User: My target is an SCP domain-containing protein from Lentzea aerolonigenes's genus, specifically Lentzea aerocolonigenes, and I have an 84-residue minibinder for it. Where does the binder sit?

Target sequence: MLSTINQYRARHGAPPVRLDSSVSQVAQDWANRLQSRGGPSQHRPNNQFGEDIFWGSGGGENPDGFSRHGIDAFYGEGRGYNYSQEWNGSNINQNHALHFTALVWRSTNRIGVGLAQGRNGSYLVVNFAPAGNVLGQFRANVLPPR

Starting binder: MTSQELFERLRKALQDPEQRERFRELQEEFQRRVDEALESGSTLTVESDGYDVVFSRDTILSLGEDENGNLALVVQPPWSKPAR

A model of the two together, with the target as the first chain:
């Protein structure tokens, strides 16, 4: 997972992130809570980190495959992203890219990962520290691919 | 209270250490107004630092901690992608 994320980040000129155990504890706690409830996902309330969540019904897919599908799905949102415009919410392609922008956010330098799979569903939670997707800062932090 | 006034209260909530619970309440009200606008075929627009920002069902206004340790307004997608 980390190497895939850092390959995507390198494509966009973002420095590599490192896996942080305290950020991962937050991500894992939330993944466990989501899996315990089941159903559609929601963001952790009052979270200090950026957060991408990938959810699937059922619990049968192997952990590595599910996690890879999640990271690829986040990155794939960036197709058609307009790097020359500051994000302002007026463009649907920009709004559908917010997992991608978090993934490649230049100033983020640590991540945490939580994965919970069971009868109620599979939940991958990736937290980003410092938080990305800061209003007004997209052009500076979401760079076009090299 | 206008939606612009509500947005400004969200900004103020970032500056007060007691405001995390209040931020959540204001954020939930902001999201309700976004949903109401969409049900009427519209969007919710506020002015931020000299430019218009448009919120829809595809965006959630939230908070986060930036590189300098300051609280900042963050936009997040409201949903996770289902697995295939």

Expert: The modelled site spans the target strand around W55, helical residues including E77 and H99, and loops around N46, N88 and L135. Every structure and effect on binding described here comes from computation, not experiment.

User: Binder loop residue S80 rests against target I53 and F54. Is S80→G predicted to bind worse than the starting design?

Expert: No, it is predicted to bind better, and it is kept. The G80 backbone hydrogen-bonds to target S41 and W55. Glycine's small size and flexibility probably let the loop settle closer.

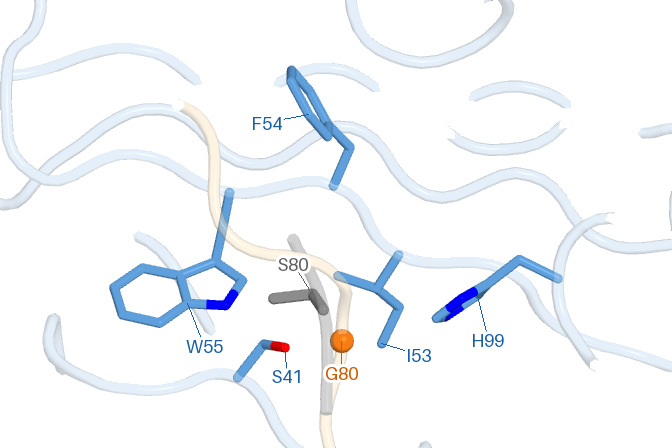
S80→G near target S41, I53, F54 and W55, with the old side chain gray, the new one orange and target residues blue. Throughout, dashed lines are the polar contacts of just the one model drawn; the text counts only contacts that most of the models share.

User: F7, in the binder's first helix, touches target L135. Would you estimate that F7→I strengthens, weakens or preserves binding?

Expert: It weakens it greatly, by this estimate, so F7 stays. I7 makes no lasting target contact, and binder D58 and T59 lose target H96 and N95, respectively. Isoleucine probably lacks the ring's reach.

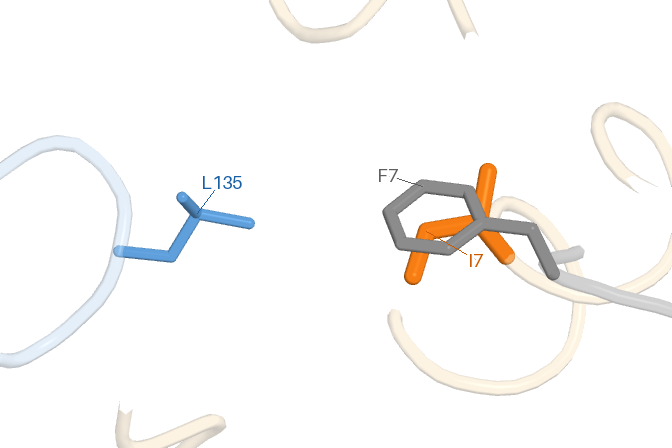
F7→I beside target L135.

User: R20, in the binder's second helix, only grazes target N46 and Q48. After R20→H, does predicted binding go down?

Expert: No, it is predicted to stay about level, and R20 remains. Histidine finds no steady partner on the target, but there was probably little to lose.

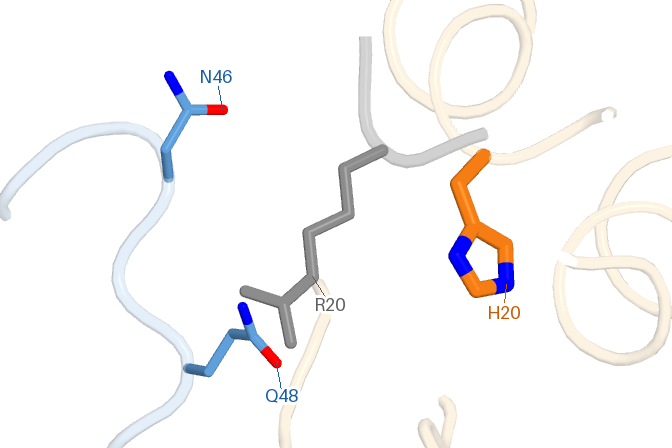
R20→H with target N46 and Q48.

User: Binder strand residue V53 lies against target N88 and L135. Should V53→I bind less or more avidly than the best design so far?

Expert: About equally, by prediction, so V53 stays. I53 keeps target L135 but not N88, while binder V75 also reaches L135, perhaps an even trade.

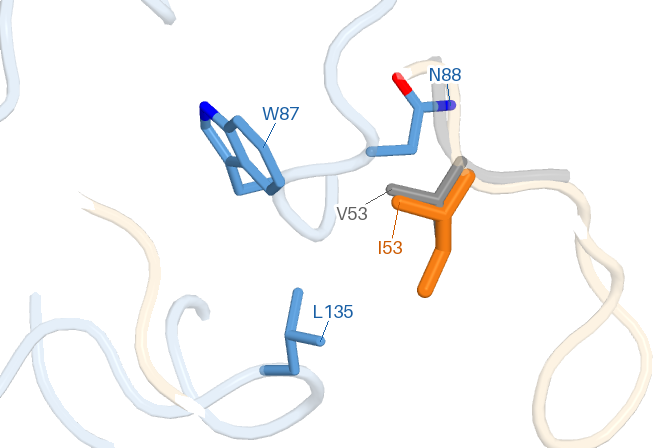
V53→I with target W87, N88 and L135.

User: Binder loop residue T59 touches target W87 and N95, and strand residue Q76 touches target H43. Evaluate the effect of T59→G + Q76→E on affinity.

Expert: Predicted affinity decreases, and neither is kept. G59 only brushes target L98, E76 only brushes target H43 and L98, and binder V75 loses target F138. Lost packing is the likely cause, though either substitution could be responsible.

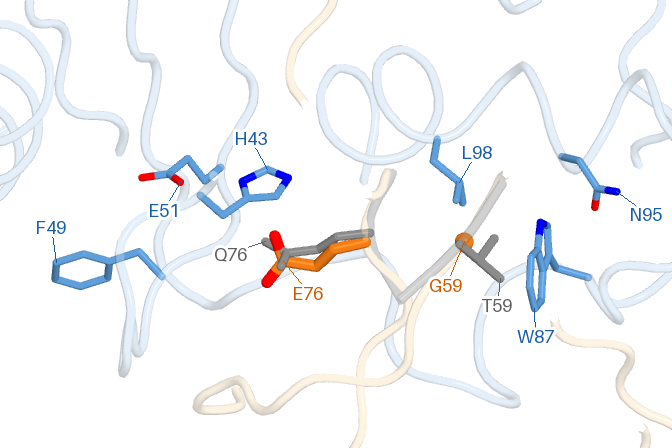
T59→G + Q76→E with target H43, W87, N95 and L98.

User: Binder strand residue V54 pairs backbones with target N88 and touches G89 and S90. Binder loop residue A83 pairs with target W55 and touches F54. Does V54→K + A83→L improve complementarity?

Expert: Yes, predicted binding improves, and both join G80 in the best design so far. The backbone hydrogen bonds persist. K54 gives up valine's packing, while L83 covers target F54, G56 and H69. Leucine may fill that surface better, but this mutant cannot divide the credit.

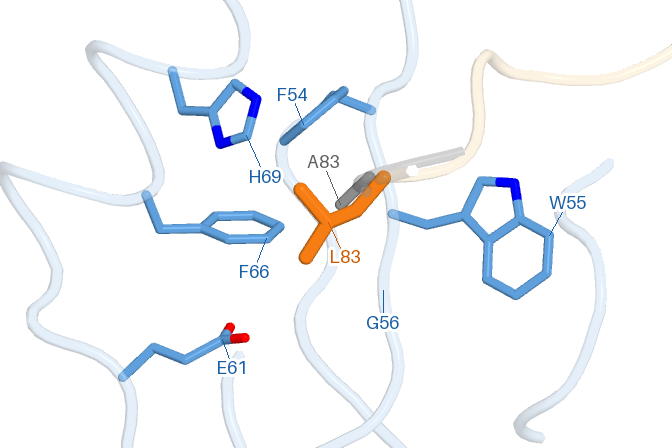
A83→L with target F54, W55, G56 and H69.

User: Binder K54 and L83 now hold those backbone bonds to target N88 and W55. Is K54→P + L83→R expected to bind worse than the best design so far?

Expert: Yes, it is predicted to be far worse, and it is dropped. The binder cannot be placed reliably, so there are no contacts to interpret. Proline lacks a backbone NH and may disrupt the strand, while arginine may suit target F54 poorly.

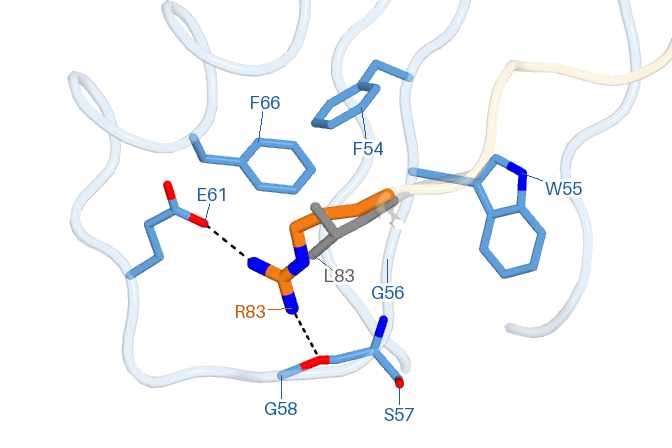
L83→R with target F54, W55, G56 and E61.

User: Binder T59 touches target W87 and N95. Binder loop residue K81 pairs backbones with target I53 and W55, lies against F54, A73, F74 and H99, and forms a salt bridge with E77. What is your estimate for T59→G + K81→L?

Expert: Binding weakens greatly, by this estimate, so both are discarded. G59 merely skims target L98. L81 keeps the backbone bonds but loses target F54 and E77, and binder L73 loses its packing against target L135. Any of these losses could matter.

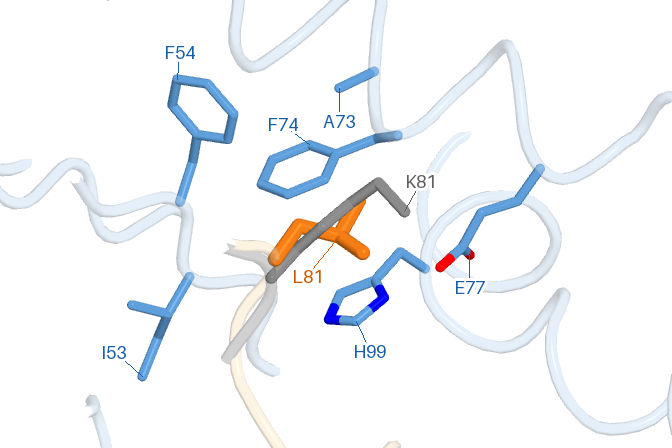
K81→L with target A73, F74, E77 and H99.

User: Binder K54 meets target N88 through its backbone. Does predicted binding fall after K54→I?

Expert: Yes, it is predicted to fall, so K54 stays. I54 keeps that bond and touches target S90. Binder R24 gains a hydrogen bond to target N46, while binder A72 loses target V134. These contacts give no clear explanation.

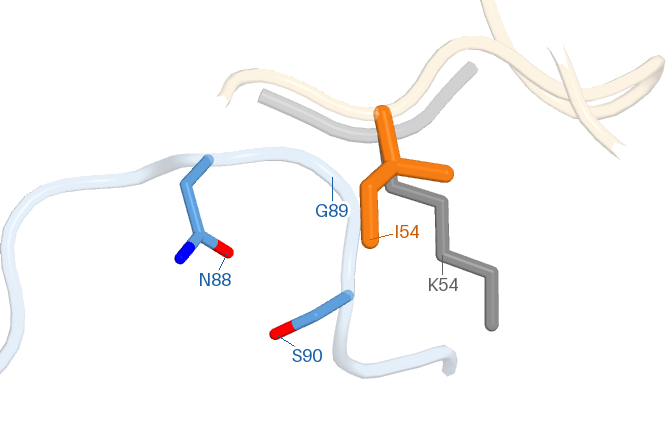
K54→I with target N88, G89 and S90.

User: Binder strand residue V74 sits against target N133. Should V74→K bind less or more avidly?

Expert: Less avidly, by prediction, so V74 stays. K74 hydrogen-bonds to the backbone of target F49, and binder L63 and L71 reach target Q48. However, binder E65 loses its backbone bond to Q48, and packing against target P130 and V134 is lost. The long, charged side chain may shift these binder strands.

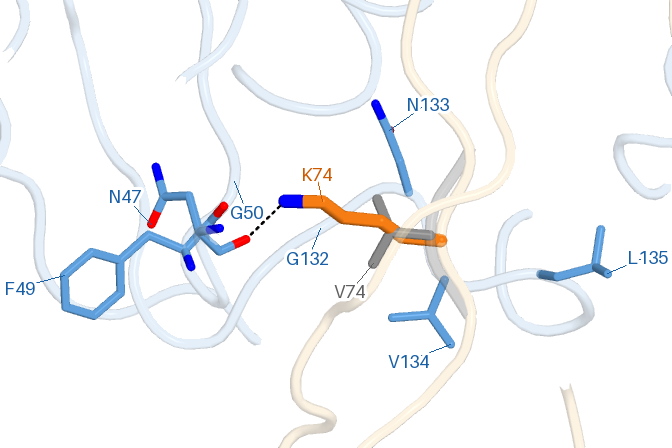
V74→K with target F49, N133 and V134.

User: Binder G80 hydrogen-bonds to target S41 through its backbone. Evaluate the effect of G80→Q on affinity.

Expert: Computed affinity decreases, and G80 stays. Q80 presses against target S41 and I53 without those bonds. Both serine and glutamine trail glycine, suggesting that a side chain here obstructs the backbone's approach.

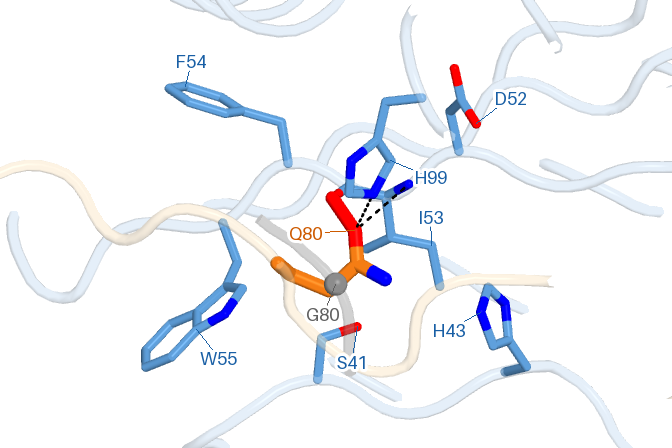
G80→Q with target S41, I53 and W55.

User: Binder K54 pairs with target N88. Does the reversion K54→V improve complementarity?

Expert: No, predicted binding worsens, so K54 stays. Valine keeps the pairing and regains target G89 and S90, but binder Q76 loses a hydrogen bond to target H43. This isolates a benefit from lysine, which may suit this polar loop better than branched, hydrophobic valine or isoleucine.

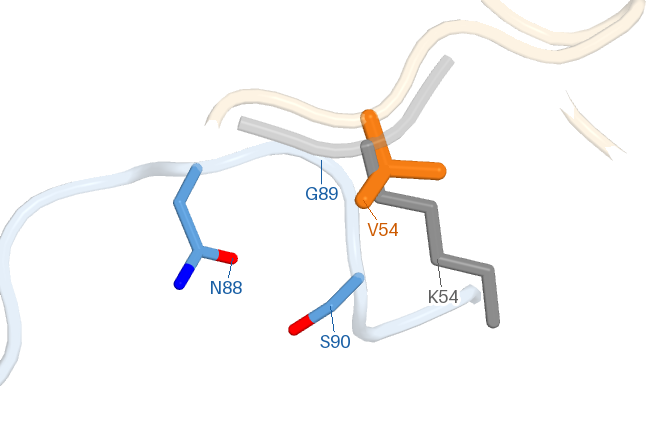
K54→V with target N88, G89 and S90.

User: On the binder's strands, Y51 touches target E86 and N88, while L73 both pairs with and packs against target L135. Is Y51→R + L73→N expected to bind worse?

Expert: Yes, it is predicted to be far worse, and neither is kept. R51 hardly reaches target E86, and N73 retains only the backbone bond. Losing aromatic packing, hydrophobic cover on target L135, or both could explain it.

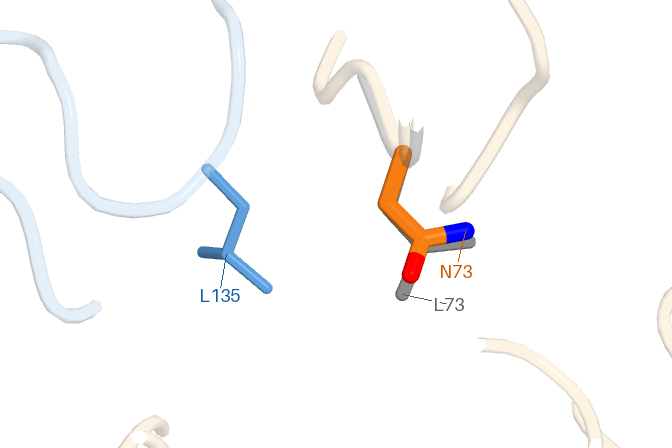
L73→N beside target L135.

User: Binder K54 pairs with target N88, and binder strand residue G64 lightly contacts target N47, Q48 and A131. Do you estimate that K54→N + G64→S strengthens, weakens or preserves binding?

Expert: It weakens it, by this estimate, and both are dropped. N54 and S64 add hydrogen bonds to the backbones of target N88 and Q48, respectively, but binder E65 loses its backbone bonds to target Q48 and A131. Serine may displace its neighbor, although removing lysine could also account for the decline.

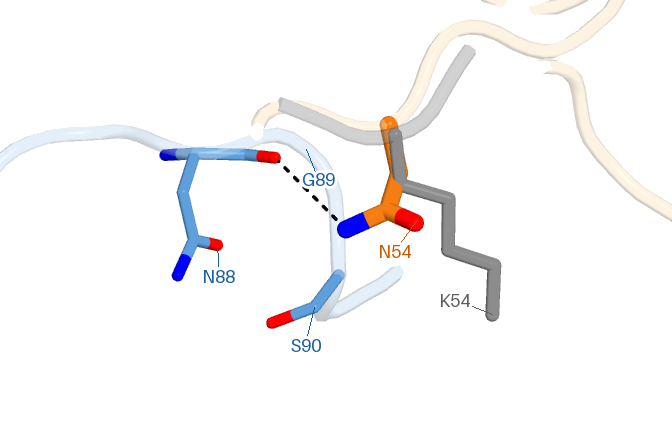
K54→N with target N88, G89 and S90.

User: Binder L73 holds target L135 by backbone and side chain. Does predicted binding go down with L73→H alone?

Expert: Yes, it is predicted to drop sharply, so L73 stays. H73 keeps both kinds of contact, and binder Q76 gains bonds to target F49 and E51. Yet binder D58 loses target H96, and T59 loses target W87. The polar ring may fit poorly enough to disturb that binder loop.

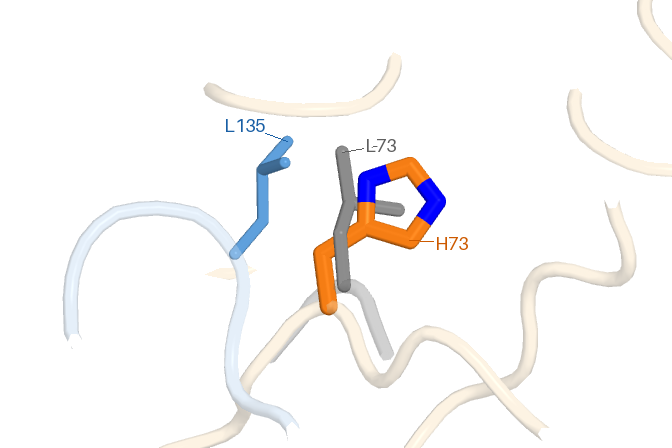
L73→H beside target L135.

User: Binder strand residue L63 scarcely reaches target N47. Should L63→Y bind less or more avidly?

Expert: More avidly, by prediction, and Y63 joins the best design so far. It rests against target N46 and hydrogen-bonds to its backbone, while binder L71 gains target Q48. Tyrosine's reach and hydroxyl probably suit this polar loop, outweighing the loss of a contact with target V134 and a bond to target H43.

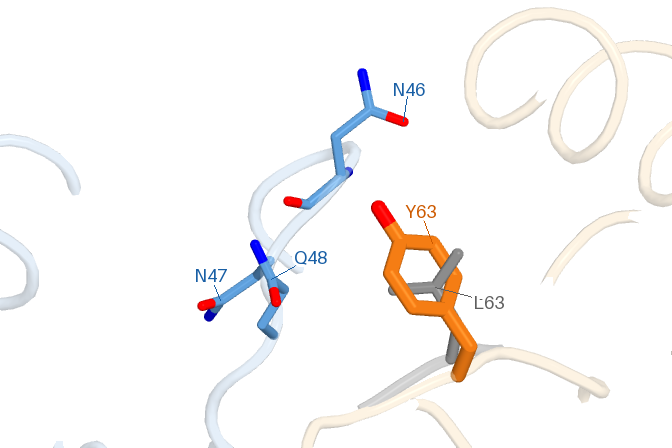
L63→Y with target N46, N47 and Q48.

User: Binder K81 still pairs with target I53 and W55, touches F54, A73 and F74, and forms the E77 salt bridge. Evaluate K81→L by itself.

Expert: There is no discernible effect on predicted affinity, and K81 remains. L81 keeps the backbone bonds and target A73 and F74, so the salt bridge appears dispensable. That points to T59→G, or the combination, in the earlier double mutant, although that design lacked Y63.

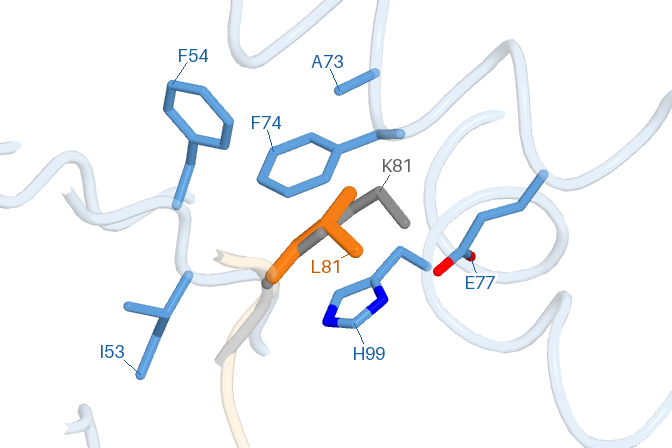
K81→L with target I53, A73, F74 and E77.

User: Binder strand residue A72 just brushes target V134. Does A72→N improve complementarity?

Expert: No, predicted binding is essentially unchanged, so A72 stays. N72 settles against target V134 and binder Y63 reaches target Q48, but binder E67 loses its hydrogen bond to target S107. These changes may cancel out.

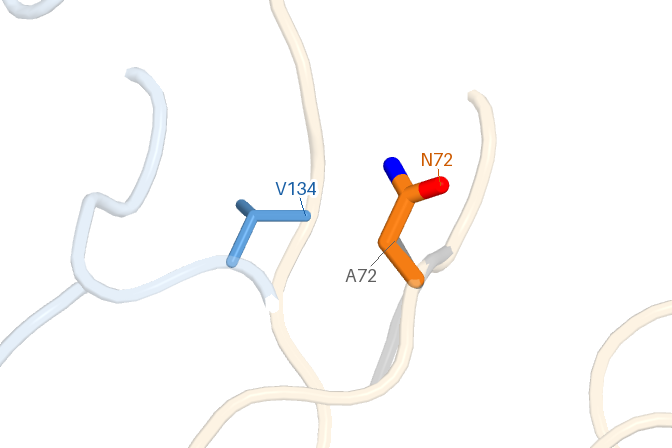
A72→N beside target V134.

User: Which design is best overall?

Expert: The one carrying V54→K + L63→Y + S80→G + A83→L. It is predicted to bind far better than the starting design, and its interface is modelled with confidence.

Final binder: MTSQELFERLRKALQDPEQRERFRELQEEFQRRVDEALESGSTLTVESDGYDVKFSRDTILSYGEDENGNLALVVQPPWGKPLR

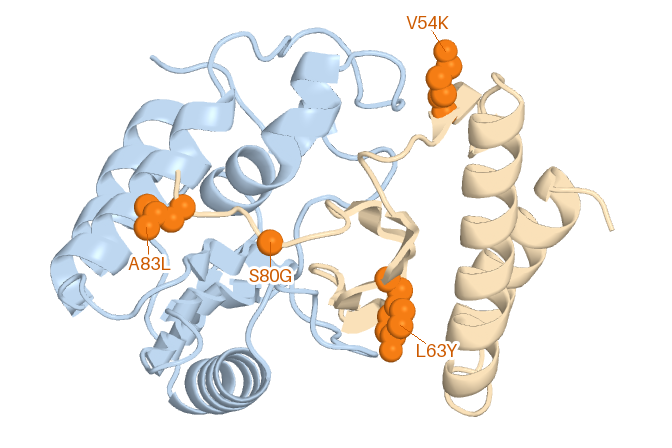
The whole final complex, with the target pale blue, the binder pale orange and side chains that differ from the start as orange spheres.

User: What does this target want from a binder?

Expert: The predictions favor a framework of backbone hydrogen bonds: binder 54 to target N88, 65 to Q48 and A131, 73 to L135, 75 to N133, and 81 and 83 to the strand around W55. Around target L135 they favor hydrophobic side chains, particularly binder F7 and L73, with valine at neighboring 74.

Elsewhere on the binder, they favor glycine at 80, tyrosine at 63, and lysine over valine or isoleucine at 54. L83, T59 and Y51 look worth keeping, though none is varied alone. Binder positions 20, 53, 72 and 81 tolerate the single substitutions tried.

The predictions argue against trading F7 for isoleucine, putting polar or charged residues at 73 or 74, and adding a side chain at 80. Less certainly, they disfavor glycine at 59, proline at 54 and arginine at 83. They also warn against chasing a new hydrogen bond at the expense of existing backbone pairing.